User: The target is a DksA C4-type domain-containing protein from an unclassified Thalassotalea.

Target sequence: MIDNKDLLEQFRRFIWQNKTANAIELSIETVDWNGSEPRLKYQVVKILPHDANEQQVEAAMQDLCANSNYFATCALCKKPELAGKMYDEYLCQRCAKSQ

Starting nanobody, numbered sequentially: QVQLVESGGGSVQPGESLRLSCQASGRSISTFIMAWYRQAPGKQRELVARIAPDGKKDYGDSAWGRFTISRDNTRNTVYLQMTSLNVEDTAVYYCNGDRRTADPDAEDEDYWGRGTQVTVSS

Folding the sequences together gives this model.
Amino acid sequence: MIDNKDLLEQFRRFIWQNKTANAIELSIETVDWNGSEPRLKYQVVKILPHDANEQQVEAAMQDLCANSNYFATCALCKKPELAGKMYDEYLCQRCAKSQ
Amino acid sequence: QVQLVESGGGSVQPGESLRLSCQASGRSISTFIMAWYRQAPGKQRELVARIAPDGKKDYGDSAWGRFTISRDNTRNTVYLQMTSLNVEDTAVYYCNGDRRTADPDAEDEDYWGRGTQVTVSS
Repeated sequence: MIDNKDLLEQFRRFIWQNKTANAIELSIETVDWNGSEPRLKYQVVKILPHDANEQQVEAAMQDLCANSNYFATCALCKKPELAGKMYDEYLCQRCAKSQ
Repeated sequence: QVQLVESGGGSVQPGESLRLSCQASGRSISTFIMAWYRQAPGKQRELVARIAPDGKKDYGDSAWGRFTISRDNTRNTVYLQMTSLNVEDTAVYYCNGDRRTADPDAEDEDYWGRGTQVTVSS
């Protein structure tokens, strides 16, 4: 069990922020399985006011990290993963293949 | 293998600008997430900026509004334009290339340059 701070440390790398004069956009990495190579894509999933402080941005990111539609932790290898790289609720594709 | 070589570091006075370059070789970086990190003495390494293959950018809090990351895939090069430098920007700046794969049969690839020193002092 990982608390919200530990979740952010593990999943922060998958969350992108774009600061503009008008807004802070938070995007997540997703997986596109089209073609011969899977590709990473980015989807804006949260918009905050441009003047949101560090704590507000962190709280929004922590909420994103807790969303199992976006991210998961493989029960076997314990690696943080994108939901699109999971085989099921518990195992990533790599670990499921080895079972 | 990918080699990353940073250049453009040096000593400047507060308020001045510098442009860092990161030349990649061995493979095209067109599919990599490219980034600049920095580490000041006694501090943990921190993200300065990163740029995705499709051009999406992300900046650390210390860099926002002052620094711009860009990439030129035809020259296999990444840049960091730094403006309004202050003494707190003094650090070794590292180029990073991260090829994240969605392929379950492959491992992510992570490459680091040796770094270039930026010193801001009056």

Model: All structures here are computed, as is every verdict on whether a mutation strengthens, weakens or preserves binding; none is measured.

User: Estimate the effect of p.Asp54Phe with p.Pro104Asp. In the binder, CDR2's Asp54 grazes target Tyr42, while CDR3's Pro104 rests on target Gln93 and makes a backbone hydrogen bond to Arg94.

Model: Binding likely suffers, so the starting design remains the current lead. Phe54 finds no stable partner. Asp104 keeps target Gln93 and forms a salt bridge with Lys97, but loses the Arg94 bond. Giving up proline's rigidity may contribute, though either mutation could be responsible.

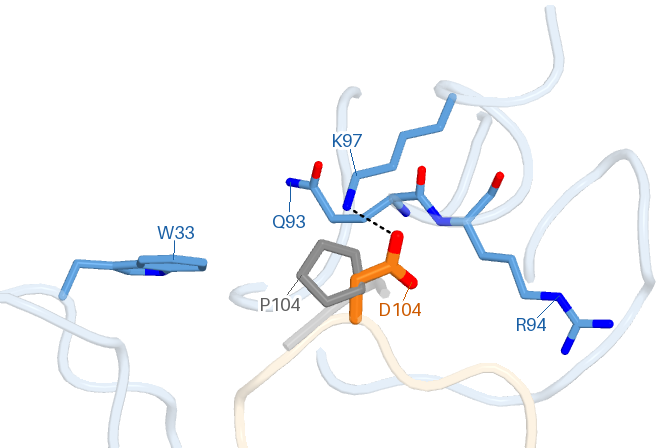
The p.Pro104Asp site with target Gln93, Arg94 and Lys97; close-ups show the old side chain gray, the new one orange and target residues blue. Dashes in these pictures mark polar contacts in a single prediction; the text counts only contacts that most of the models share.

User: What happens with p.Ile51Asp, p.Asp58Arg and p.Pro104Leu? The binder's Ile51 brushes target Trp16, Asp58 packs against it, and Pro104 meets target Gln93 and Arg94.

Model: Predicted binding falls sharply, and no reliable bound structure emerges. Possibly a charge at 51 disturbs the nanobody's fold, or Arg58 repels target Arg12, but the three effects can't be separated.

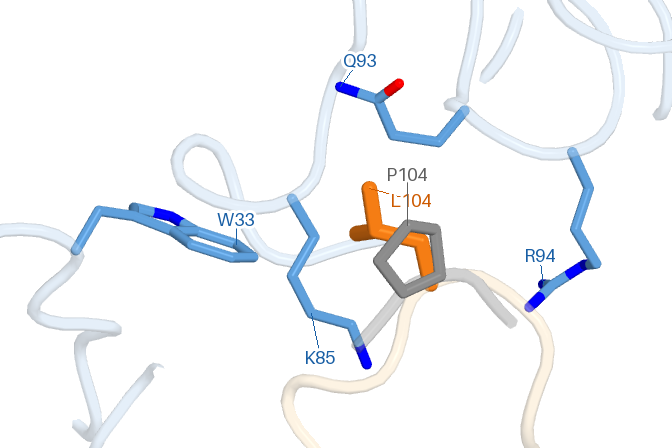
The p.Pro104Leu site with target Trp33, Lys85, Gln93 and Arg94.

User: Should p.Lys56Leu bind worse than the current lead? Lys56, in CDR2, lies against target Trp16 and Tyr42 and hydrogen-bonds to Ser27.

Model: No, it should bind better, and it becomes the current lead. Leu56 gives up target Ser27 but keeps both aromatic rings. They probably suit a hydrophobic neighbor better than a charged one, which is costly to pull out of water.

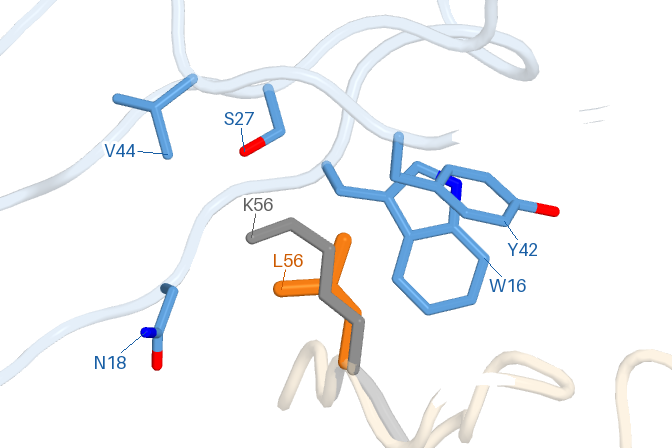
The p.Lys56Leu site with target Trp16, Ser27 and Tyr42.

User: What would you anticipate from p.Asp54Thr with p.Asp105Phe? The binder's Asp54 only skims target Tyr42, and CDR3's Asp105 forms a salt bridge with target Lys97.

Model: A predicted improvement, and both mutations are carried forward. Thr54 settles against target Tyr42. Phe105 lies along target Gln93, Arg94 and Lys97, with a backbone hydrogen bond to Arg94. Elsewhere, binder Asp58 gains a salt bridge to target Arg12, and Pro104 reaches target Trp33. The long stems of arginine and lysine can support a ring, so added packing may outweigh the lost charge pair, though the credit can't be divided.

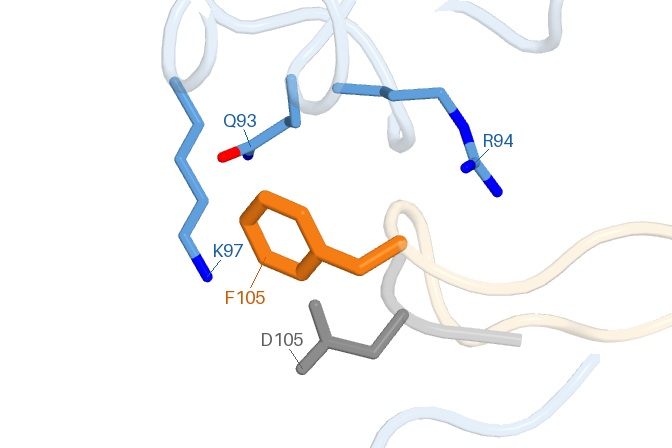
The p.Asp105Phe site with target Gln93, Arg94 and Lys97.

User: Is p.Leu56Phe worse than the current lead? The binder's Leu56 now touches target Trp16, Asn18 and Tyr42.

Model: Yes, it is predicted to be worse. Phe56 keeps both target rings and trades Asn18 for Ser27. Hydrophobicity alone seems insufficient here; leucine's smaller, branched shape probably fits better.

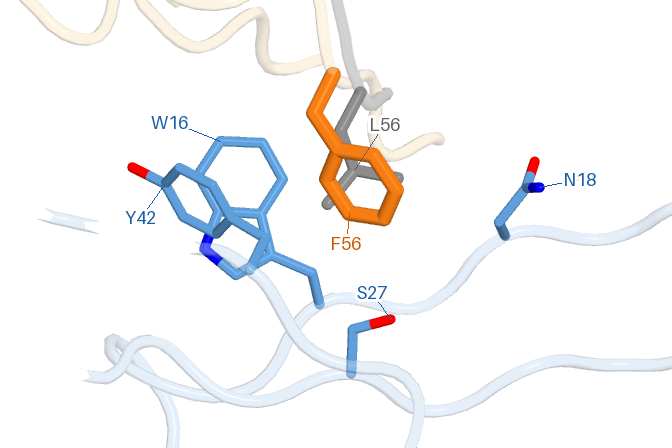
The p.Leu56Phe site with target Trp16, Asn18, Ser27 and Tyr42.

User: Is p.Arg100Tyr with p.Asp110Glu an upgrade? In CDR3, Arg100 pairs with target Glu29 and touches Leu40, but sits near the like-charged Arg13. Binder Asp110 has no lasting contact.

Model: No, it's a predicted sideways move, and the current lead stays. Tyr100 packs against target Arg13, Phe14, Leu40, Leu82 and Lys85, hydrogen-bonding to Glu81 and the Leu82 backbone. Glu110 remains unengaged. The gains may be offset by two lost salt bridges, from position 100 to target Glu29 and from binder Asp108 to target Arg13.

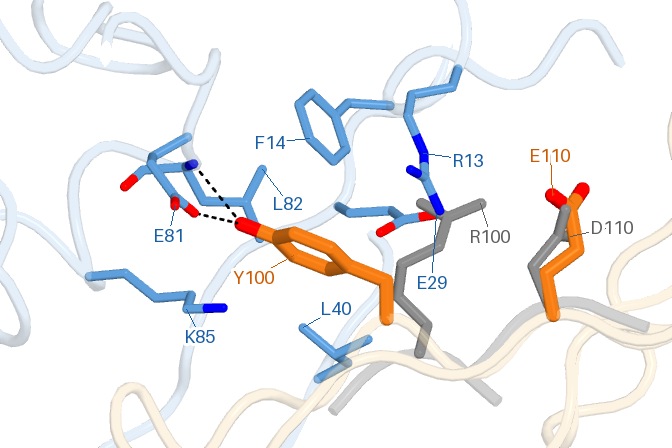
The p.Arg100Tyr and p.Asp110Glu sites with target Arg13, Phe14, Glu29 and Glu81.

User: Estimate the effect of p.Arg100Tyr, p.Thr101Ser and p.Asp103His. Besides Arg100's pairing with target Glu29, the binder's Thr101 makes a backbone hydrogen bond to target Lys85, and Asp103 grazes Pro38 and Lys85.

Model: Binding likely holds level, so none is kept. Tyr100 makes the same contacts as before, Ser101 preserves the backbone bond, and His103 rests on target Pro38. Binder Asp108 switches from target Arg13 to Lys79, while Ala106 loses its bond to target Arg94. Gains and losses appear to cancel.

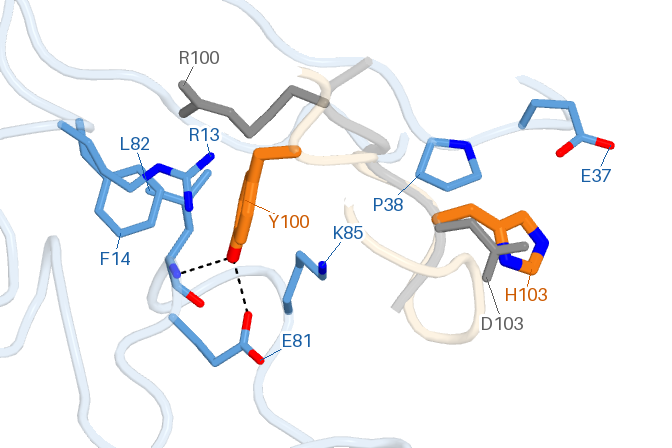
The p.Arg100Tyr and p.Asp103His sites with target Arg13, Phe14, Pro38 and Lys85.

User: What happens with p.Arg100Ala, p.Ala102Gly and p.Phe105His? In the binder, Arg100 meets target Glu29 and Leu40, Ala102 sits on Pro38, Arg39 and Leu40, and Phe105 covers Gln93, Arg94 and Lys97.

Model: Predicted binding stays about the same, and the current lead stands. Ala100 and Gly102 make only glancing contacts, His105 keeps just target Gln93, and binder Glu107 loses its salt bridge to target Arg94. Relief from repulsion by target Arg13 might compensate, but the contacts don't explain this tolerance.

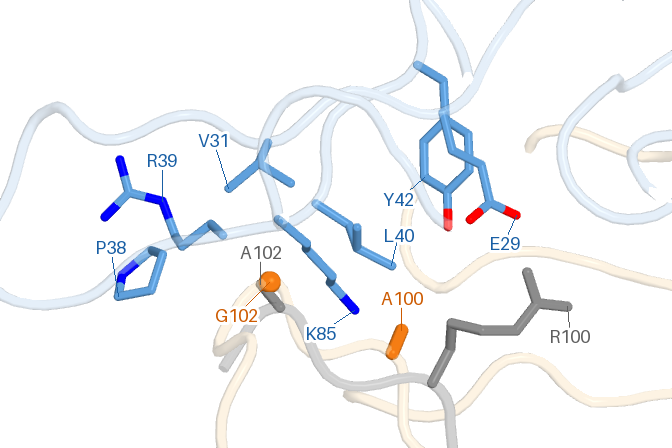
The p.Ala102Gly and p.Arg100Ala sites with target Glu29, Pro38, Arg39 and Leu40.

User: Should a candidate with p.Ile33Leu, p.Arg50Ser and p.Arg100Glu bind worse? CDR1's Ile33 and CDR2's Arg50 both press on target Trp16, and Arg50 hydrogen-bonds to the target backbone at Arg13 and Ile15. Binder Arg100 pairs with target Glu29.

Model: Yes, far worse by prediction, with no dependable binding pose. Serine is probably too short to replace Arg50's bonds, and Glu100 could repel target Glu29, but no single cause is isolated.

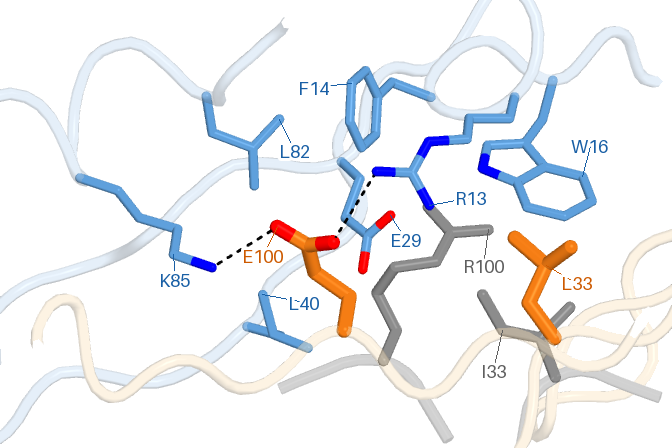
The p.Arg100Glu and p.Ile33Leu sites with target Arg13, Trp16 and Glu29.

User: What would you anticipate from p.Leu56Ile, p.Asp58Leu and p.Ala106Glu? The binder's Leu56 touches target Trp16, Asn18 and Tyr42. Asp58 pairs with target Arg12 and touches Trp16 and Gln17, and Ala106 makes a backbone hydrogen bond to target Arg94.

Model: A steep predicted decline, with no trustworthy complex to inspect. Leucine can't form Asp58's salt bridge, and isoleucine branches closer to the backbone than Leu56 does. Either might unsettle the packing around target Trp16.

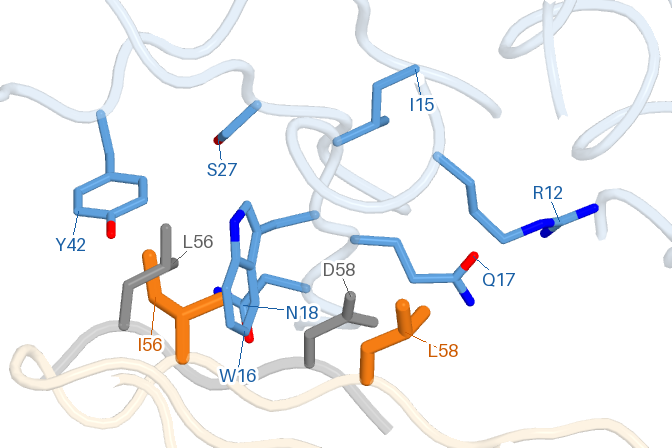
The p.Leu56Ile and p.Asp58Leu sites with target Arg12, Trp16, Gln17 and Tyr42.

User: Is p.Ala52Phe worse than the current lead? Ala52, in CDR2, sits against target Trp16 and Tyr42.

Model: Yes, it is predicted to be much worse. Phe52 still touches both rings, but binder Thr54 and Leu56 lose target Tyr42. The larger side chain probably props apart surfaces that alanine lets close.

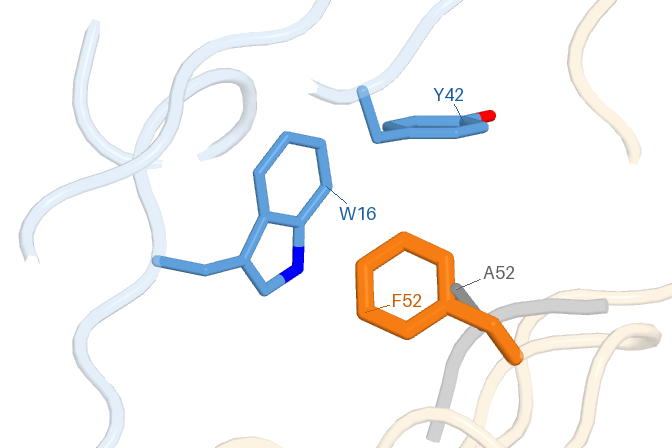
The p.Ala52Phe site with target Trp16 and Tyr42.

User: Is p.Lys57Thr with p.Arg100His and p.Ala106Glu an upgrade? The binder's Lys57 skims target Trp16, Gln17 and Asn18. Arg100 pairs with target Glu29 close to Arg13, and Ala106's backbone bonds to target Arg94.

Model: Yes, it's a predicted upgrade, and all three enter the current lead. His100 hydrogen-bonds to target Arg13 and Glu29 and packs against Phe14. Thr57 stays peripheral, and Glu106 only brushes target Arg94. A largely neutral histidine plausibly links the opposite charges without arginine's repulsion, although its contribution isn't isolated.

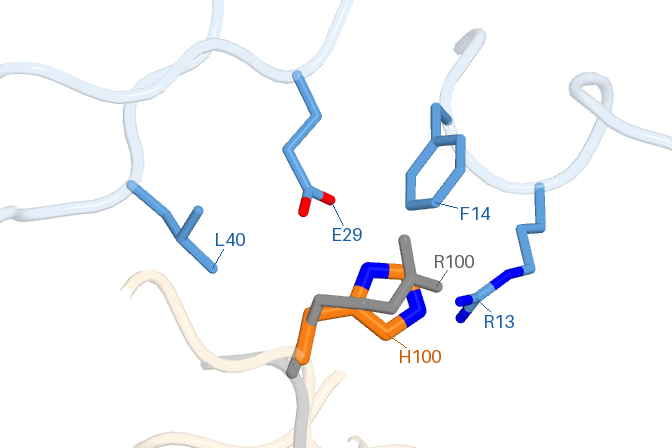
The p.Arg100His site with target Arg13, Phe14 and Glu29.

User: Estimate the effect of p.Leu56Pro with p.Thr57Asn. The binder's Leu56 packs against target Trp16, Asn18 and Tyr42, while Thr57 lightly touches Trp16, Gln17 and Asn18.

Model: They likely impair binding. Pro56 loses target Asn18, and binder Thr54 comes away from target Tyr42. Asn57's contacts are as faint as threonine's, so I suspect proline, which is shorter than leucine and constrains the backbone.

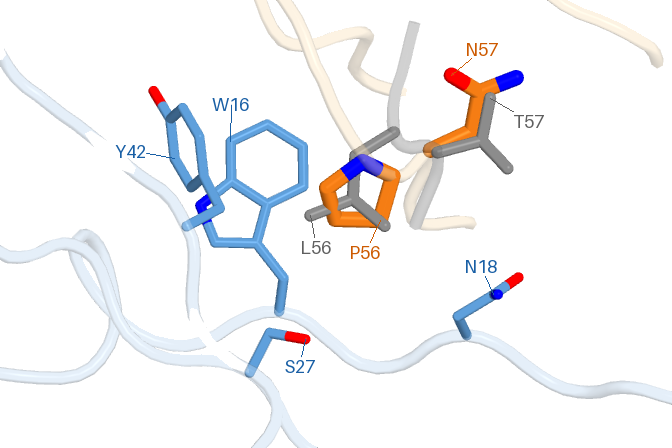
The p.Leu56Pro and p.Thr57Asn sites with target Trp16, Asn18 and Tyr42.

User: What happens with p.Tyr59Thr, p.Pro104Leu and p.Phe105Ser? In the binder, Tyr59 grazes target Gln17, Pro104 rests on Trp33, Lys85 and Gln93, and Phe105 lies along Gln93, Arg94 and Lys97.

Model: Predicted binding decreases. Thr59 still grazes target Gln17, but Leu104 touches only Lys97 and Ser105 holds nothing steadily. Binder Glu107 and Asp108 also lose their salt bridges to target Arg94 and Arg13, respectively, suggesting that CDR3 loosens more widely.

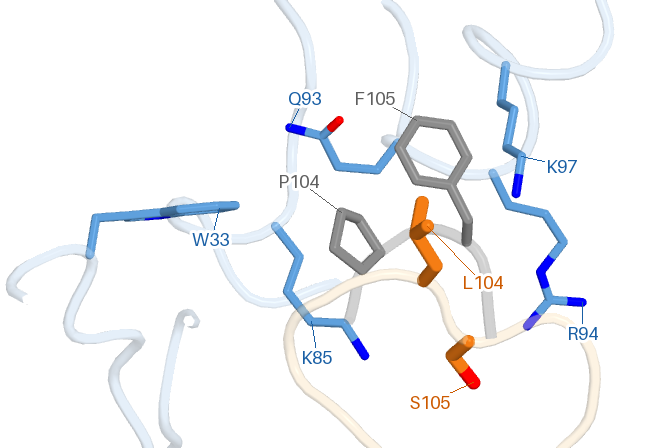
The p.Pro104Leu and p.Phe105Ser sites with target Trp33, Gln93, Arg94 and Lys97.

User: Should p.Leu56Asn with p.His100Arg and p.Glu107Asp bind worse? The binder's Leu56 touches target Trp16, Asn18 and Tyr42, His100 links target Arg13 and Glu29, and Glu107 pairs with target Lys79 and Arg94.

Model: Yes, it should be worse than the current lead. Polar Asn56 retains only target Tyr42. Arg100 regains the salt bridge to target Glu29 but again puts a positive charge beside Arg13. The shorter Asp107 reaches target Arg94 but not Lys79. Any of these could contribute.

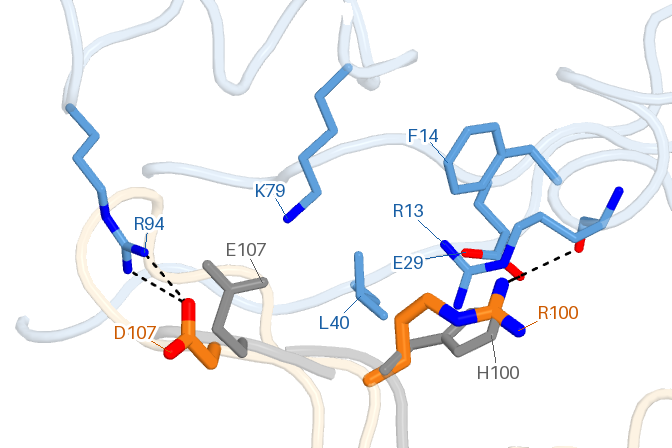
The p.His100Arg and p.Glu107Asp sites with target Arg13, Glu29, Lys79 and Arg94.

User: What would you anticipate from p.Asp58Ser? In CDR2, Asp58 forms a salt bridge with target Arg12 and touches Trp16 and Gln17.

Model: A predicted decline. Ser58 keeps target Trp16 and hydrogen-bonds to the Gln17 backbone, but the salt bridge disappears and binder Leu56 loses target Asn18. A neutral hydrogen bond apparently can't replace the charge pair.

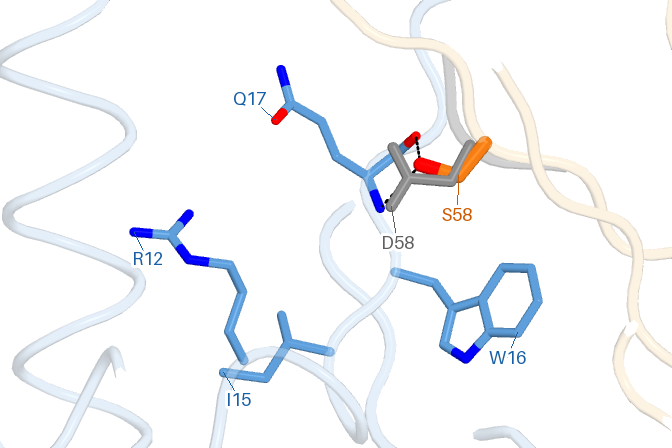
The p.Asp58Ser site with target Arg12, Trp16 and Gln17.

User: Which candidate is best overall, and what does this target want?

Model: The best carries p.Asp54Thr, p.Lys56Leu, p.Lys57Thr, p.Arg100His, p.Asp105Phe and p.Ala106Glu, and is predicted to bind far better than the starting nanobody.

Final sequence: QVQLVESGGGSVQPGESLRLSCQASGRSISTFIMAWYRQAPGKQRELVARIAPTGLTDYGDSAWGRFTISRDNTRNTVYLQMTSLNVEDTAVYYCNGDRHTADPFEEDEDYWGRGTQVTVSS

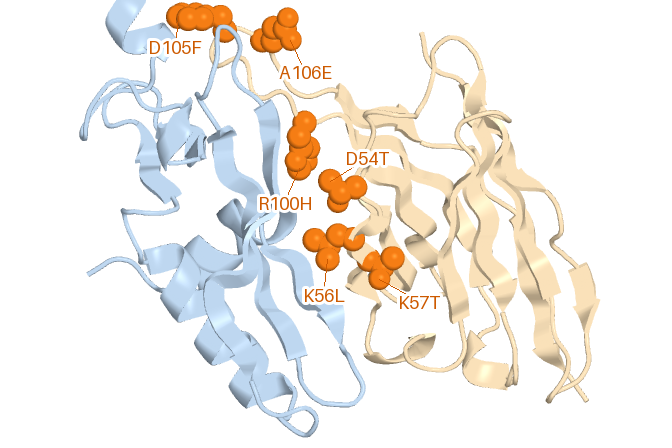
The whole final complex, target pale blue and binder pale orange, with side chains that differ from the start as orange spheres.

The predictions favor a close fit around target Trp16 and Tyr42, supplied by binder Ile33, Arg50, Ala52, Thr54 and Leu56. Single mutations give the clearest guidance: a small residue at 52, leucine over lysine or phenylalanine at 56, and aspartate at 58 facing target Arg12. Arg50 also grips the target backbone.

In CDR3, the favored design places His100 between target Arg13 and Glu29, and Pro104 and Phe105 against the helical patch at target Gln93. That evidence comes from combined mutations and is less firm: candidates with tyrosine or alanine at 100, or histidine at 105, match the lead they came from. Acidic binder residues meet the target's positive charges, with Asp98 and Asp108 at Arg13, Glu107 at Lys79 and Arg94, and framework Asp61 at Lys19.

The predictions argue against bulk at 52 or 56, removing the charge at 58, and, more tentatively, replacing Arg50 or Pro104. They favor well-fitted side chains over simply adding contacts.